A binder to the MlaB component of an ABC-type transporter from Acidobacteriaceae faces a chemically mixed site. Two helices and an adjoining loop place nonpolar side chains among acidic and basic ones, and covering the former risks stripping water from the latter without supplying a polar partner.

Target sequence: MLKIERSSDGNVTTLHLIGRLQEEHIPELIREIEKSGSVIQISMAEVDLVDLAGIRFLARCRSEGIPLLNSSQYITEWIDKELL

Starting binder, a nanobody of 124 residues: QVQLQESGGGLVQTGGSLRLSCKASGRTSGIKAMAWSRQAPGKQREFVASILSLGDTTYYSGSVKGRFTVSRDNAKETVYLQMNDLKPEDSAVYYCAAKEGFGGARSLERYDYWGRGTQVTVSS

Predicted complex (target, then binder):
Amino acid sequence: MLKIERSSDGNVTTLHLIGRLQEEHIPELIREIEKSGSVIQISMAEVDLVDLAGIRFLARCRSEGIPLLNSSQYITEWIDKELL
Amino acid sequence: QVQLQESGGGLVQTGGSLRLSCKASGRTSGIKAMAWSRQAPGKQREFVASILSLGDTTYYSGSVKGRFTVSRDNAKETVYLQMNDLKPEDSAVYYCAAKEGFGGARSLERYDYWGRGTQVTVSS
């Protein structure tokens, strides 16, 4: 179960991920990213679990220039290993 | 900073197929989406298809969905438009476009770079 909340300070749009990021949620997250017409970033502060597909997707997001905020050290290291 | 060059246009009979290519060069690493548009004489330019760099997600106009397929090669320097079951109303100059910002992949006004176009003519 994943909830995506959007907030903006007028310059940067933040997508707040809440709960579990799994393969089935990736299409919705792509749609939310595409809705943004400005600088976007992703907050991981309330993420409980990420599966392998989610990690690979987050790695692609970071490589495309989307900052990942509040990612745990474990998730960050896993993303680094799935680089590409 | 990004140059786009289309190729693959030509004359084809109704029901036939063509494959268009668009090669991007220059500073392409910042491109977030590429699209195809078309413009027939006396008509407004219309969106045909687009492909995002993120997740290889594609979008199509209703008039071409099911007949056209947009794709990208592994190098991400070339985007293709496979056009099947072509009809006379598909005749147009087809333009390749690219944009650096996220959002608006189906909105042609959001695209920053444009090619010169390639003519597609479908005879009855």
């Amino acid at each position: 179960m994943l909830k995506i909340e959007r907030s903006s300070d007028g310059n940067v749009t933040t997508l707040h991920l809440i709960g579990r990021l799994q393969e089935e949620h990736i299409p919705e997250l792509i749609r939310e990213i595409e809705k943004s017409g400005s600088v976007i970033q992703i907050s991981m502060a309330e993420v409980d679990l990420v599966d392998l597909a989610g990690i690979r997707f987050l790695a692609r997001c970071r490589s495309e220039g989307i900052p990942l905020l509040n990612s745990s050290q474990y998730i960050t290291e896993w993303i680094d290993k799935e680089l590409l | 900073q990004v140059q786009l060059q289309e190729s693959g246009g030509g004359l084809v009979q109704t029901g036939g197929s063509l494959r268009l290519s668009c090669k991007a060069s220059g500073r392409t690493s910042g491109i977030k989406a590429m699209a195809w548009s078309r413009q027939a004489p006396g008509k407004q330019r219309e969106f045909v298809a687009s492909i995002l760099s993120l997740g290889d997600t594609t979008y199509y106009s209703g008039s071409v969905k099911g007949r056209f397929t947009v794709s990208r090669d592994n190098a991400k320097e070339t985007v293709y438009l496979q056009m099947n079951d072509l009809k006379p109303e598909d005749s147009a100059v087809y333009y390749c476009a690219a944009k650096e910002g996220f959002g608006g992949a189906r909105s042609l006004e959001r695209y920053d770079y444009w090619g010169r176009g390639t003519q597609v003519t479908v005879s009855s």

Every structure and binding effect described here is a computational prediction, not a measurement. Residues are numbered sequentially along each chain, without an antibody numbering scheme. All substitutions are in the binder, and each mutant is made from the current lead. At first this is the starting nanobody, which has no reliably predicted binding mode.

## Mutant 1

In the modelled complex, the mutant with L to D at position 54 and Y to R at position 59 binds less favorably than the current lead. Both substitutions put charge into CDR2. Neither design docks convincingly, so no contact can explain the difference.

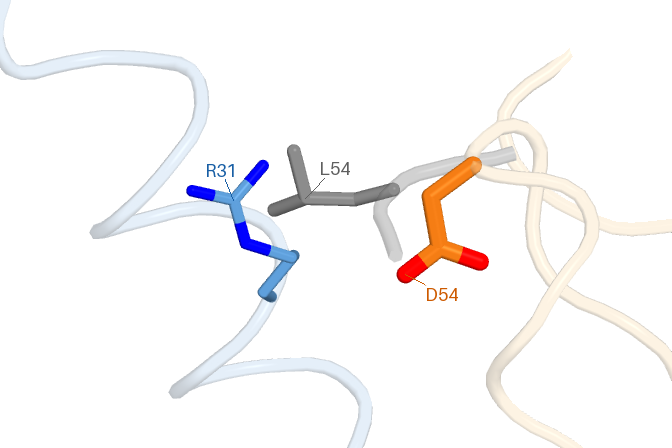
L to D at position 54 near target R31, with the old side chain gray, the new one orange and target residues blue. The close-ups each come from a single predicted structure, whose polar contacts are dashed; some don't hold up in repeat predictions, and the text doesn't count them.

## Mutant 2

With S to T at position 53 and G to I at position 55, the binder is predicted to hold the target far more tightly. A defined complex appears. In CDR2, I55 lies against target P27, I30 and R31, while T53 has no lasting contact. Isoleucine plausibly supplies nonpolar surface that glycine lacks, although threonine may help by shaping the loop. This mutant becomes the current lead.

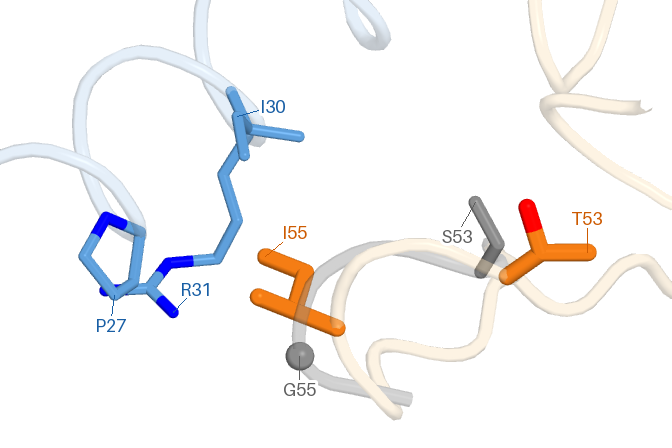
G to I at position 55 and S to T at position 53, with target P27, I30 and R31.

## Mutant 3

For L to M at position 54 with G to L at position 103, the computed verdict is a severely impaired binder. In the lead, L54 rests on target I30, and the backbone of G103 in CDR3 hydrogen-bonds to target E34. The mutant has no dependable placement, perhaps because so close a backbone approach leaves no room for leucine.

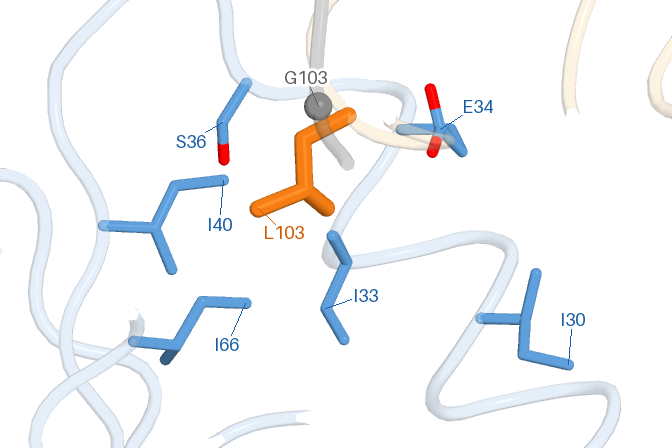
G to L at position 103, overlaid on the lead's pose near target I33, E34 and I40.

## Mutant 4

Against the current lead, Y to R at position 59 with F to N at position 102 is predicted to be weaker. Binder Y59 loses its packing on target E34 and its hydrogen bond to the R31 backbone. Binder F102 had filled a largely nonpolar patch formed by target I33, F57, R60, C61, E64 and I66, which small, polar asparagine seems ill suited to cover. The nanobody docks differently: R59 bonds to the target's S63 backbone, and N102 bonds to its R56 backbone and touches R60.

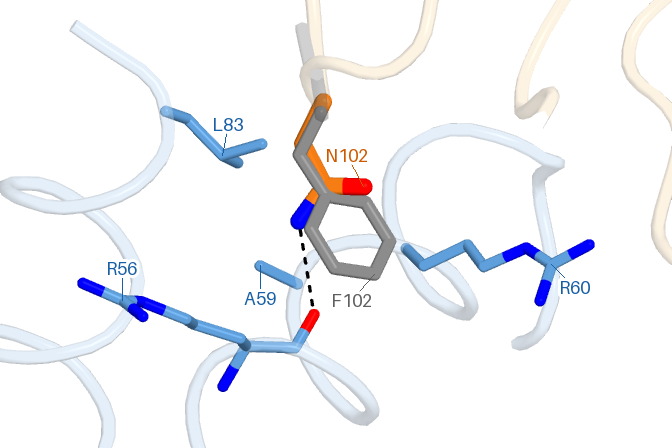
F to N at position 102, with target R56, A59, R60 and L83.

## Mutant 5

Modelled with the target, the mutant with I to L at position 55 and S to G at position 107 binds far less favorably. L55 keeps target I30 but exchanges P27 and R31 for F57, and G107 loses serine's marginal contact with target G37. The binder shifts, its L54 moving from target I30 to F57 and its T57 from R31 to I30, while its T53 bonds to E64. Leucine branches farther from the backbone than isoleucine, which may alter how CDR2 seats.

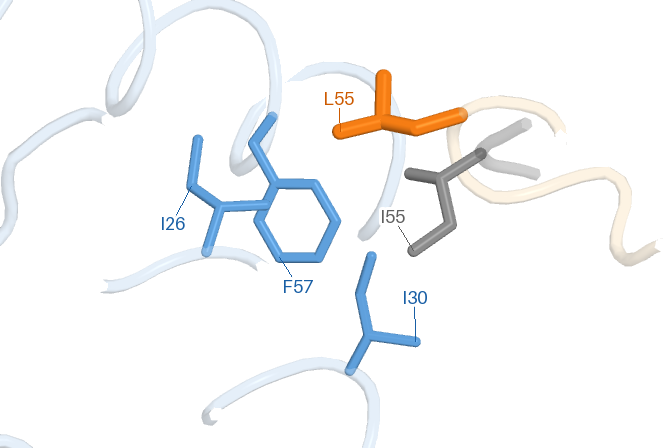
I to L at position 55, with target I26, I30 and F57.

## Mutant 6

With I to L at position 55 and E to Y at position 100, predicted binding is much looser. No credible complex remains. Binder E100 only grazes target E64 in the lead, whereas I55 is well packed, so suspicion falls again on leucine, though the tyrosine may contribute.

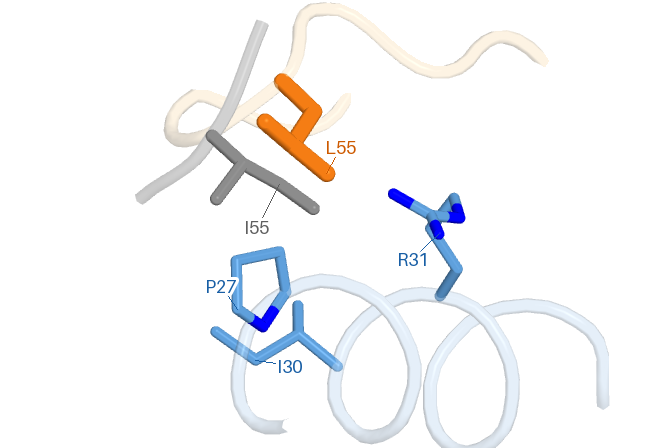
I to L at position 55, with target P27, I30 and R31.

## Mutant 7

G to A at position 101 with F to Y at position 102 yields, by prediction, a greatly impaired binder. Its placement on the target becomes uncertain. Binder G101 scarcely meets target E34, but a methyl group could restrict the CDR3 backbone. Tyrosine adds a hydroxyl that may be costly to bury in the patch around target F57.

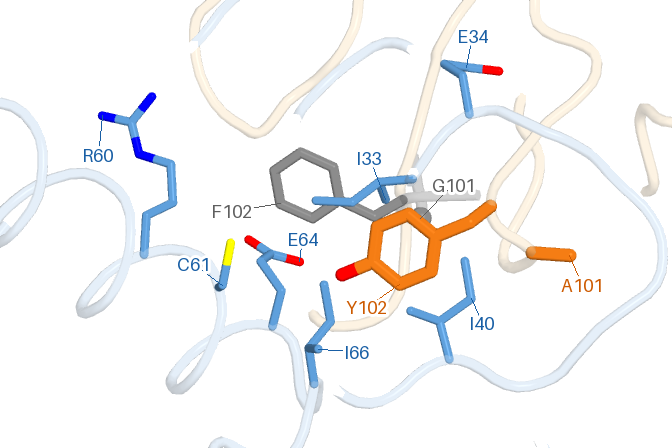
F to Y at position 102 and G to A at position 101, with target I33, E34, C61 and I66.

## Mutant 8

Relative to the current lead, L to F at position 54 with Y to P at position 59 is computed to be much weaker. Without a settled complex, the lead's contacts from these positions to target I30, R31 and E34 are unsupported. Phenylalanine may be too bulky, and proline both removes the tyrosine hydroxyl and may distort the backbone.

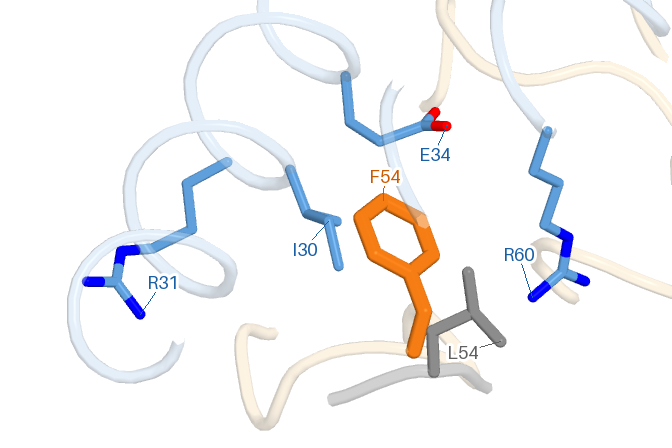
L to F at position 54, overlaid on the lead's pose near target I30, R31, E34 and R60.

## Mutant 9

In the calculations, the mutant with F to Y at position 102 and S to T at position 107 binds far less favorably. Again no reliable complex forms. Since binder S107 merely brushes target G37, the tyrosine shared with mutant 7 is the likelier cause.

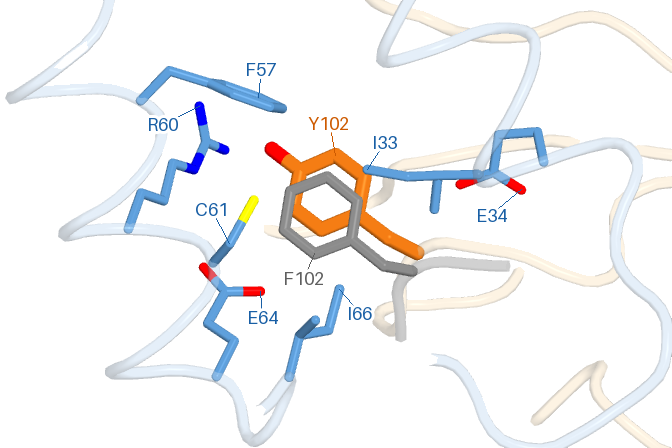
F to Y at position 102, overlaid on the lead's pose near target I33, F57, C61 and I66.

## Mutant 10

With L to M at position 52 and S to A at position 107, the binder is expected to bind much more loosely. M52 lies on target E34 as leucine does, and A107 gives up only the faint contact with target G37. Binder R110 gains target S38, and F102 loses target R60. These small changes do not explain so large a drop.

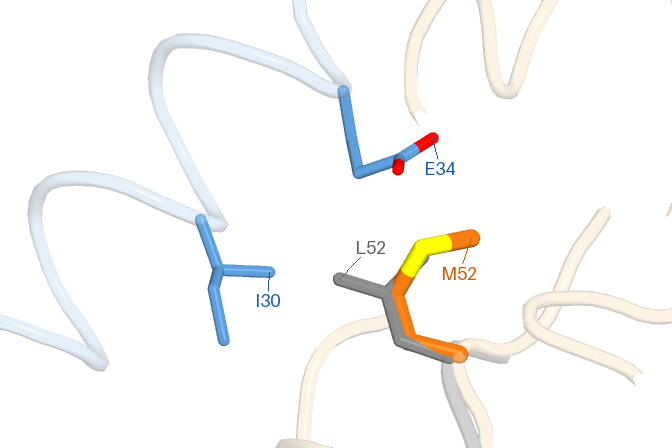
L to M at position 52, with target I30 and E34.

## Mutant 11

For K to R at position 32 with F to L at position 102, the predicted verdict is an improved binder. In CDR1, R32 retains lysine's salt bridge to target E64 and its proximity to the like-charged R60. L102 covers less of the patch, keeping target F57, but its backbone now hydrogen-bonds to E64. A smaller nonpolar residue may let the loop settle better, or arginine may pair better with glutamate. Both substitutions pass into the current lead.

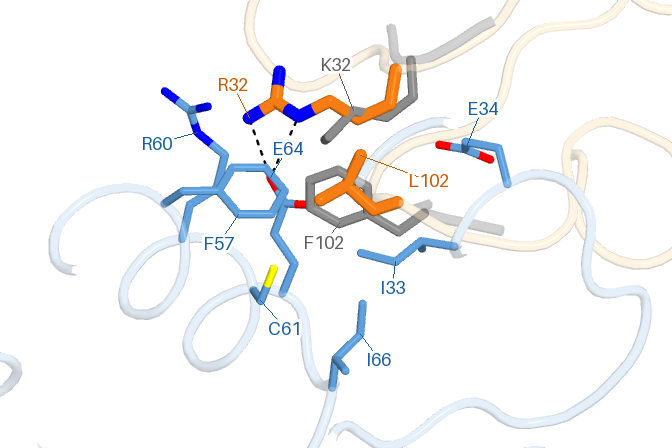
F to L at position 102 and K to R at position 32, with target F57, R60 and E64.

## Mutant 12

Compared with the current lead, I to L at position 55 with L to Y at position 102 is predicted to be far weaker. As in mutant 5, the binder shifts and L55 leaves target P27 and R31 to lie on I30 and F57. Y102 trades target F57 for I33 and I66 and hydrogen-bonds to E64, as do binder R32 and T53. The added bonds apparently cannot offset the displaced CDR2 packing.

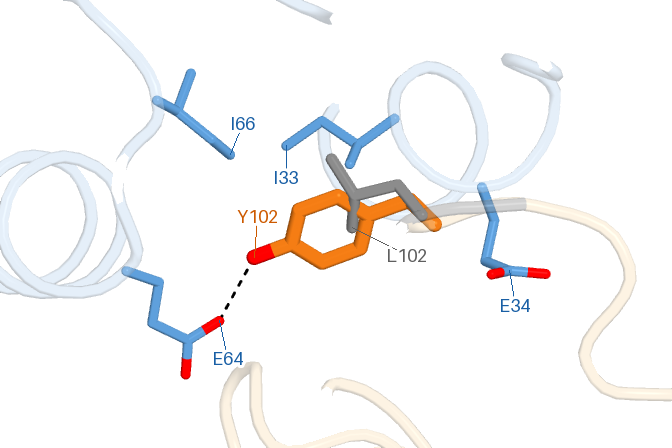
L to Y at position 102, with target I33, E34, E64 and I66.

## Mutant 13

In the modelled complex, the mutant with R to I at position 106 and S to G at position 107 binds more favorably. I106 packs against target K35, replacing arginine's hydrogen bond to that residue's backbone. G107 drops the slight contacts with target S36 and G37, and binder Y59 loses its bond to the target's R31 backbone. Removing a positive charge beside a lysine may outweigh these losses. Both substitutions join the current lead, and the tolerance of G107 here points to L55 as the liability in mutant 5.

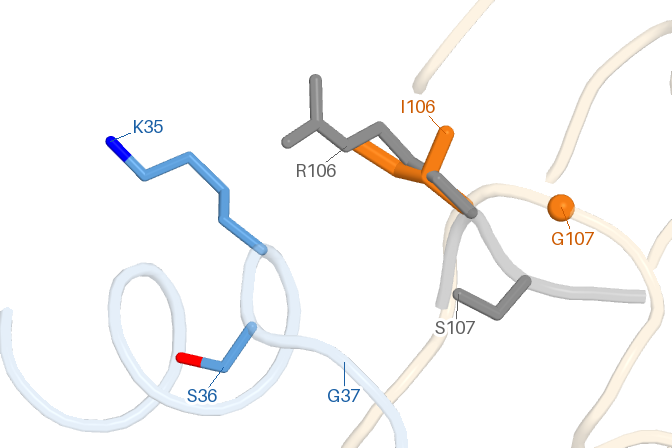
R to I at position 106 and S to G at position 107, with target K35, S36 and G37.

## Mutant 14

With L to M at position 102 and G to F at position 104, modelled binding is far looser. M102 extends to target I33, R60, C61 and I66. F104 keeps glycine's backbone bond to target S36, adds one to E34, and covers S36 and G37. However, binder I55 loses target R31, and A105 loses a backbone hydrogen bond to target E34. The added bulk may unseat neighboring residues.

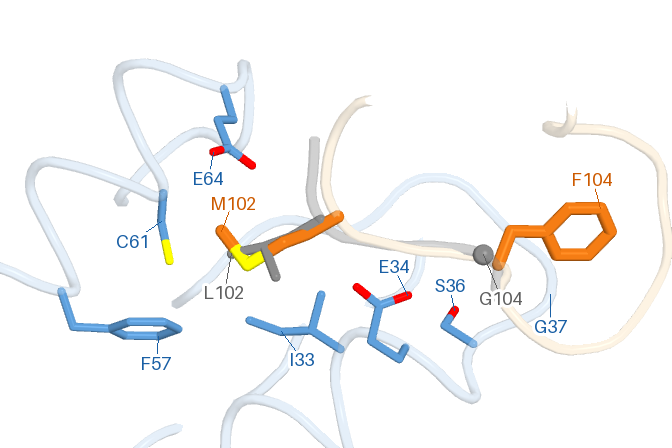
L to M at position 102 and G to F at position 104, with target E34, S36, G37 and F57.

## Mutant 15

I to G at position 55 with K to G at position 99 gives a binder computed to be heavily impaired. No trustworthy complex remains. The substitutions remove both the packing on target P27, I30 and R31 and the salt bridge from binder K99 to target E34, and either loss could suffice.

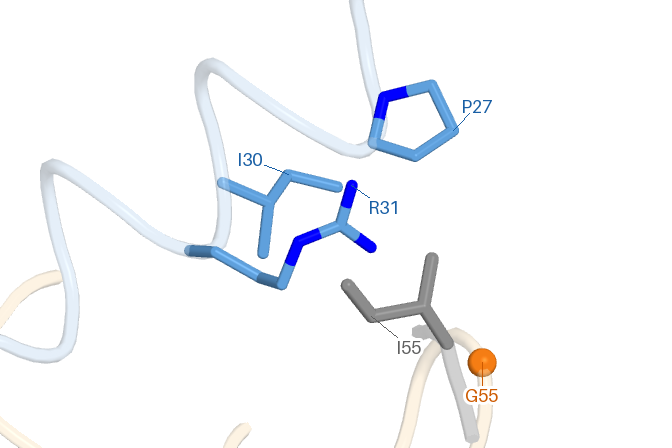
I to G at position 55, overlaid on the lead's pose near target P27, I30 and R31.

## Mutant 16

Against the current lead, L to H at position 52 with G to R at position 103 is predicted to be much weaker. The binding mode is unresolved. Both original residues meet target E34, L52 by packing and G103 through its backbone. Arginine could in principle pair with glutamate, but, as in mutant 3, position 103 may lack room for it.

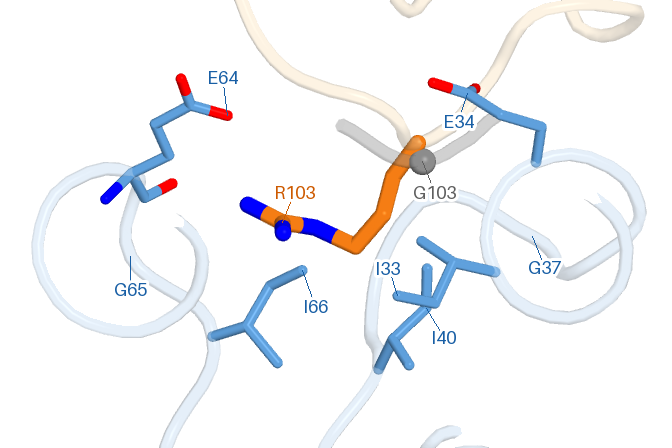
G to R at position 103, overlaid on the lead's pose near target I33, E34, I40 and I66.

## Mutant 17

In the calculations, the mutant with L to N at position 52 and I to K at position 106 binds far less favorably. It finds no definite placement. Asparagine replaces the nonpolar surface lying on target E34, and lysine restores a positive charge beside target K35, consistent with the repulsion inferred in mutant 13.

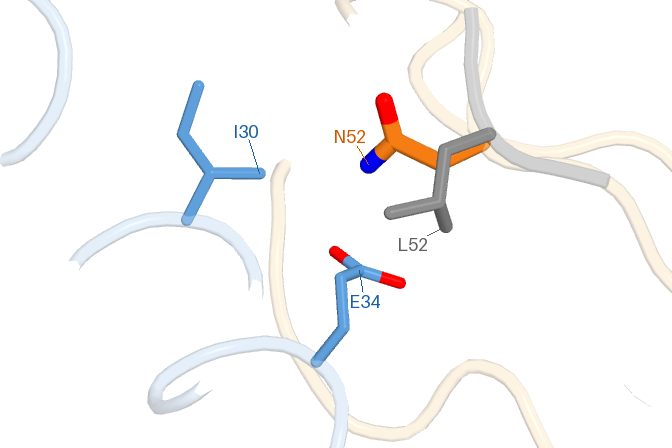
L to N at position 52, with target I30 and E34.

## Mutant 18

With G to L at position 101 and G to Q at position 104, predicted binding is much looser. The docking becomes unreliable. In the lead, G101 lightly touches target E34 and E64, and G104 pairs backbone to backbone with target S36. Side chains here may prevent the conformation that this glycine-rich loop needs.

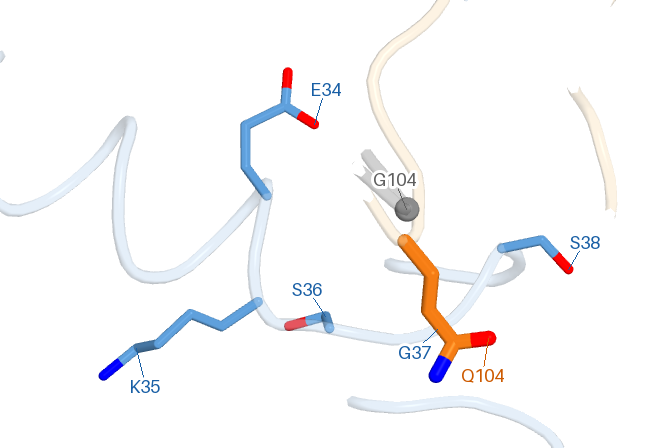
G to Q at position 104, overlaid on the lead's pose near target K35, S36 and G37.

## Mutant 19

For G to N at position 101 with R to N at position 110, the computed verdict is a severely impaired binder. No convincing complex forms. Binder R110 had rested on target S38, which the shorter asparagine may not reach. Every replacement of G101 accompanies a large loss, though never on its own.

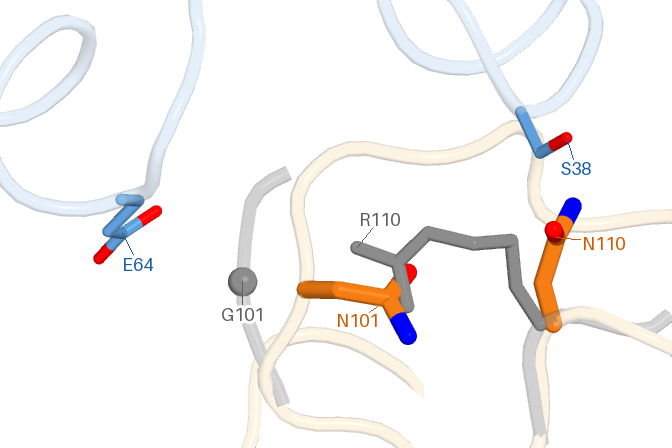
G to N at position 101 and R to N at position 110, with target S38 and E64.

## The best design and what the site favors

The best design is mutant 13, which is predicted to bind far better than the starting nanobody, with a confidently modelled interface. It carries R32, T53, I55, L102, I106 and G107.

Final sequence: QVQLQESGGGLVQTGGSLRLSCKASGRTSGIRAMAWSRQAPGKQREFVASILTLIDTTYYSGSVKGRFTVSRDNAKETVYLQMNDLKPEDSAVYYCAAKEGLGGAIGLERYDYWGRGTQVTVSS

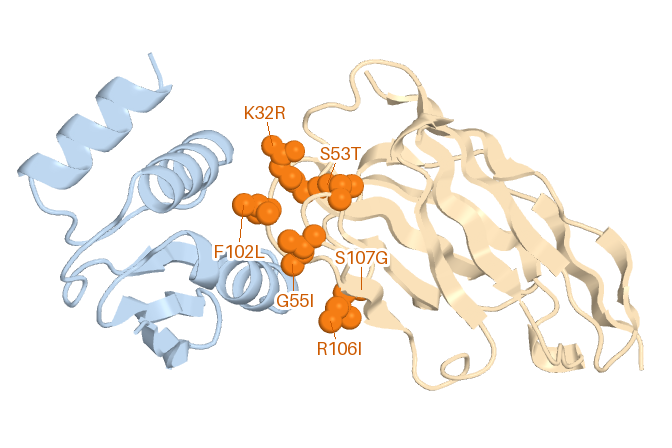
The whole final complex, with the target pale blue, the binder pale orange and side chains that differ from the start as orange spheres.

Because substitutions come in pairs, preferences at single positions are inferences. The predictions favor nonpolar CDR2 side chains of specific shape: isoleucine at 55 on target P27, I30 and R31, leucine at 54 on I30 and R60, and leucine at 52 on E34. Binder T57 and Y59 extend this surface to target R31 and K35. In CDR3, they favor leucine or phenylalanine at 102 against target F57, and an uncharged residue such as isoleucine at 106 against K35.

The favored polar contacts center on the target's glutamates, with binder R32 pairing with E64 and K99 with E34. The backbone from binder position 102 to 105 hydrogen-bonds to target E64, E34 and S36, apparently helped by glycines at 101, 103 and 104, while binder R110 rests on target S38.

The predictions disfavor replacing those glycines, leucine or glycine at 55, tyrosine or asparagine at 102, and positive charge at 106. Extra contacts do not appear to help when they displace the packing and backbone bonds already in place.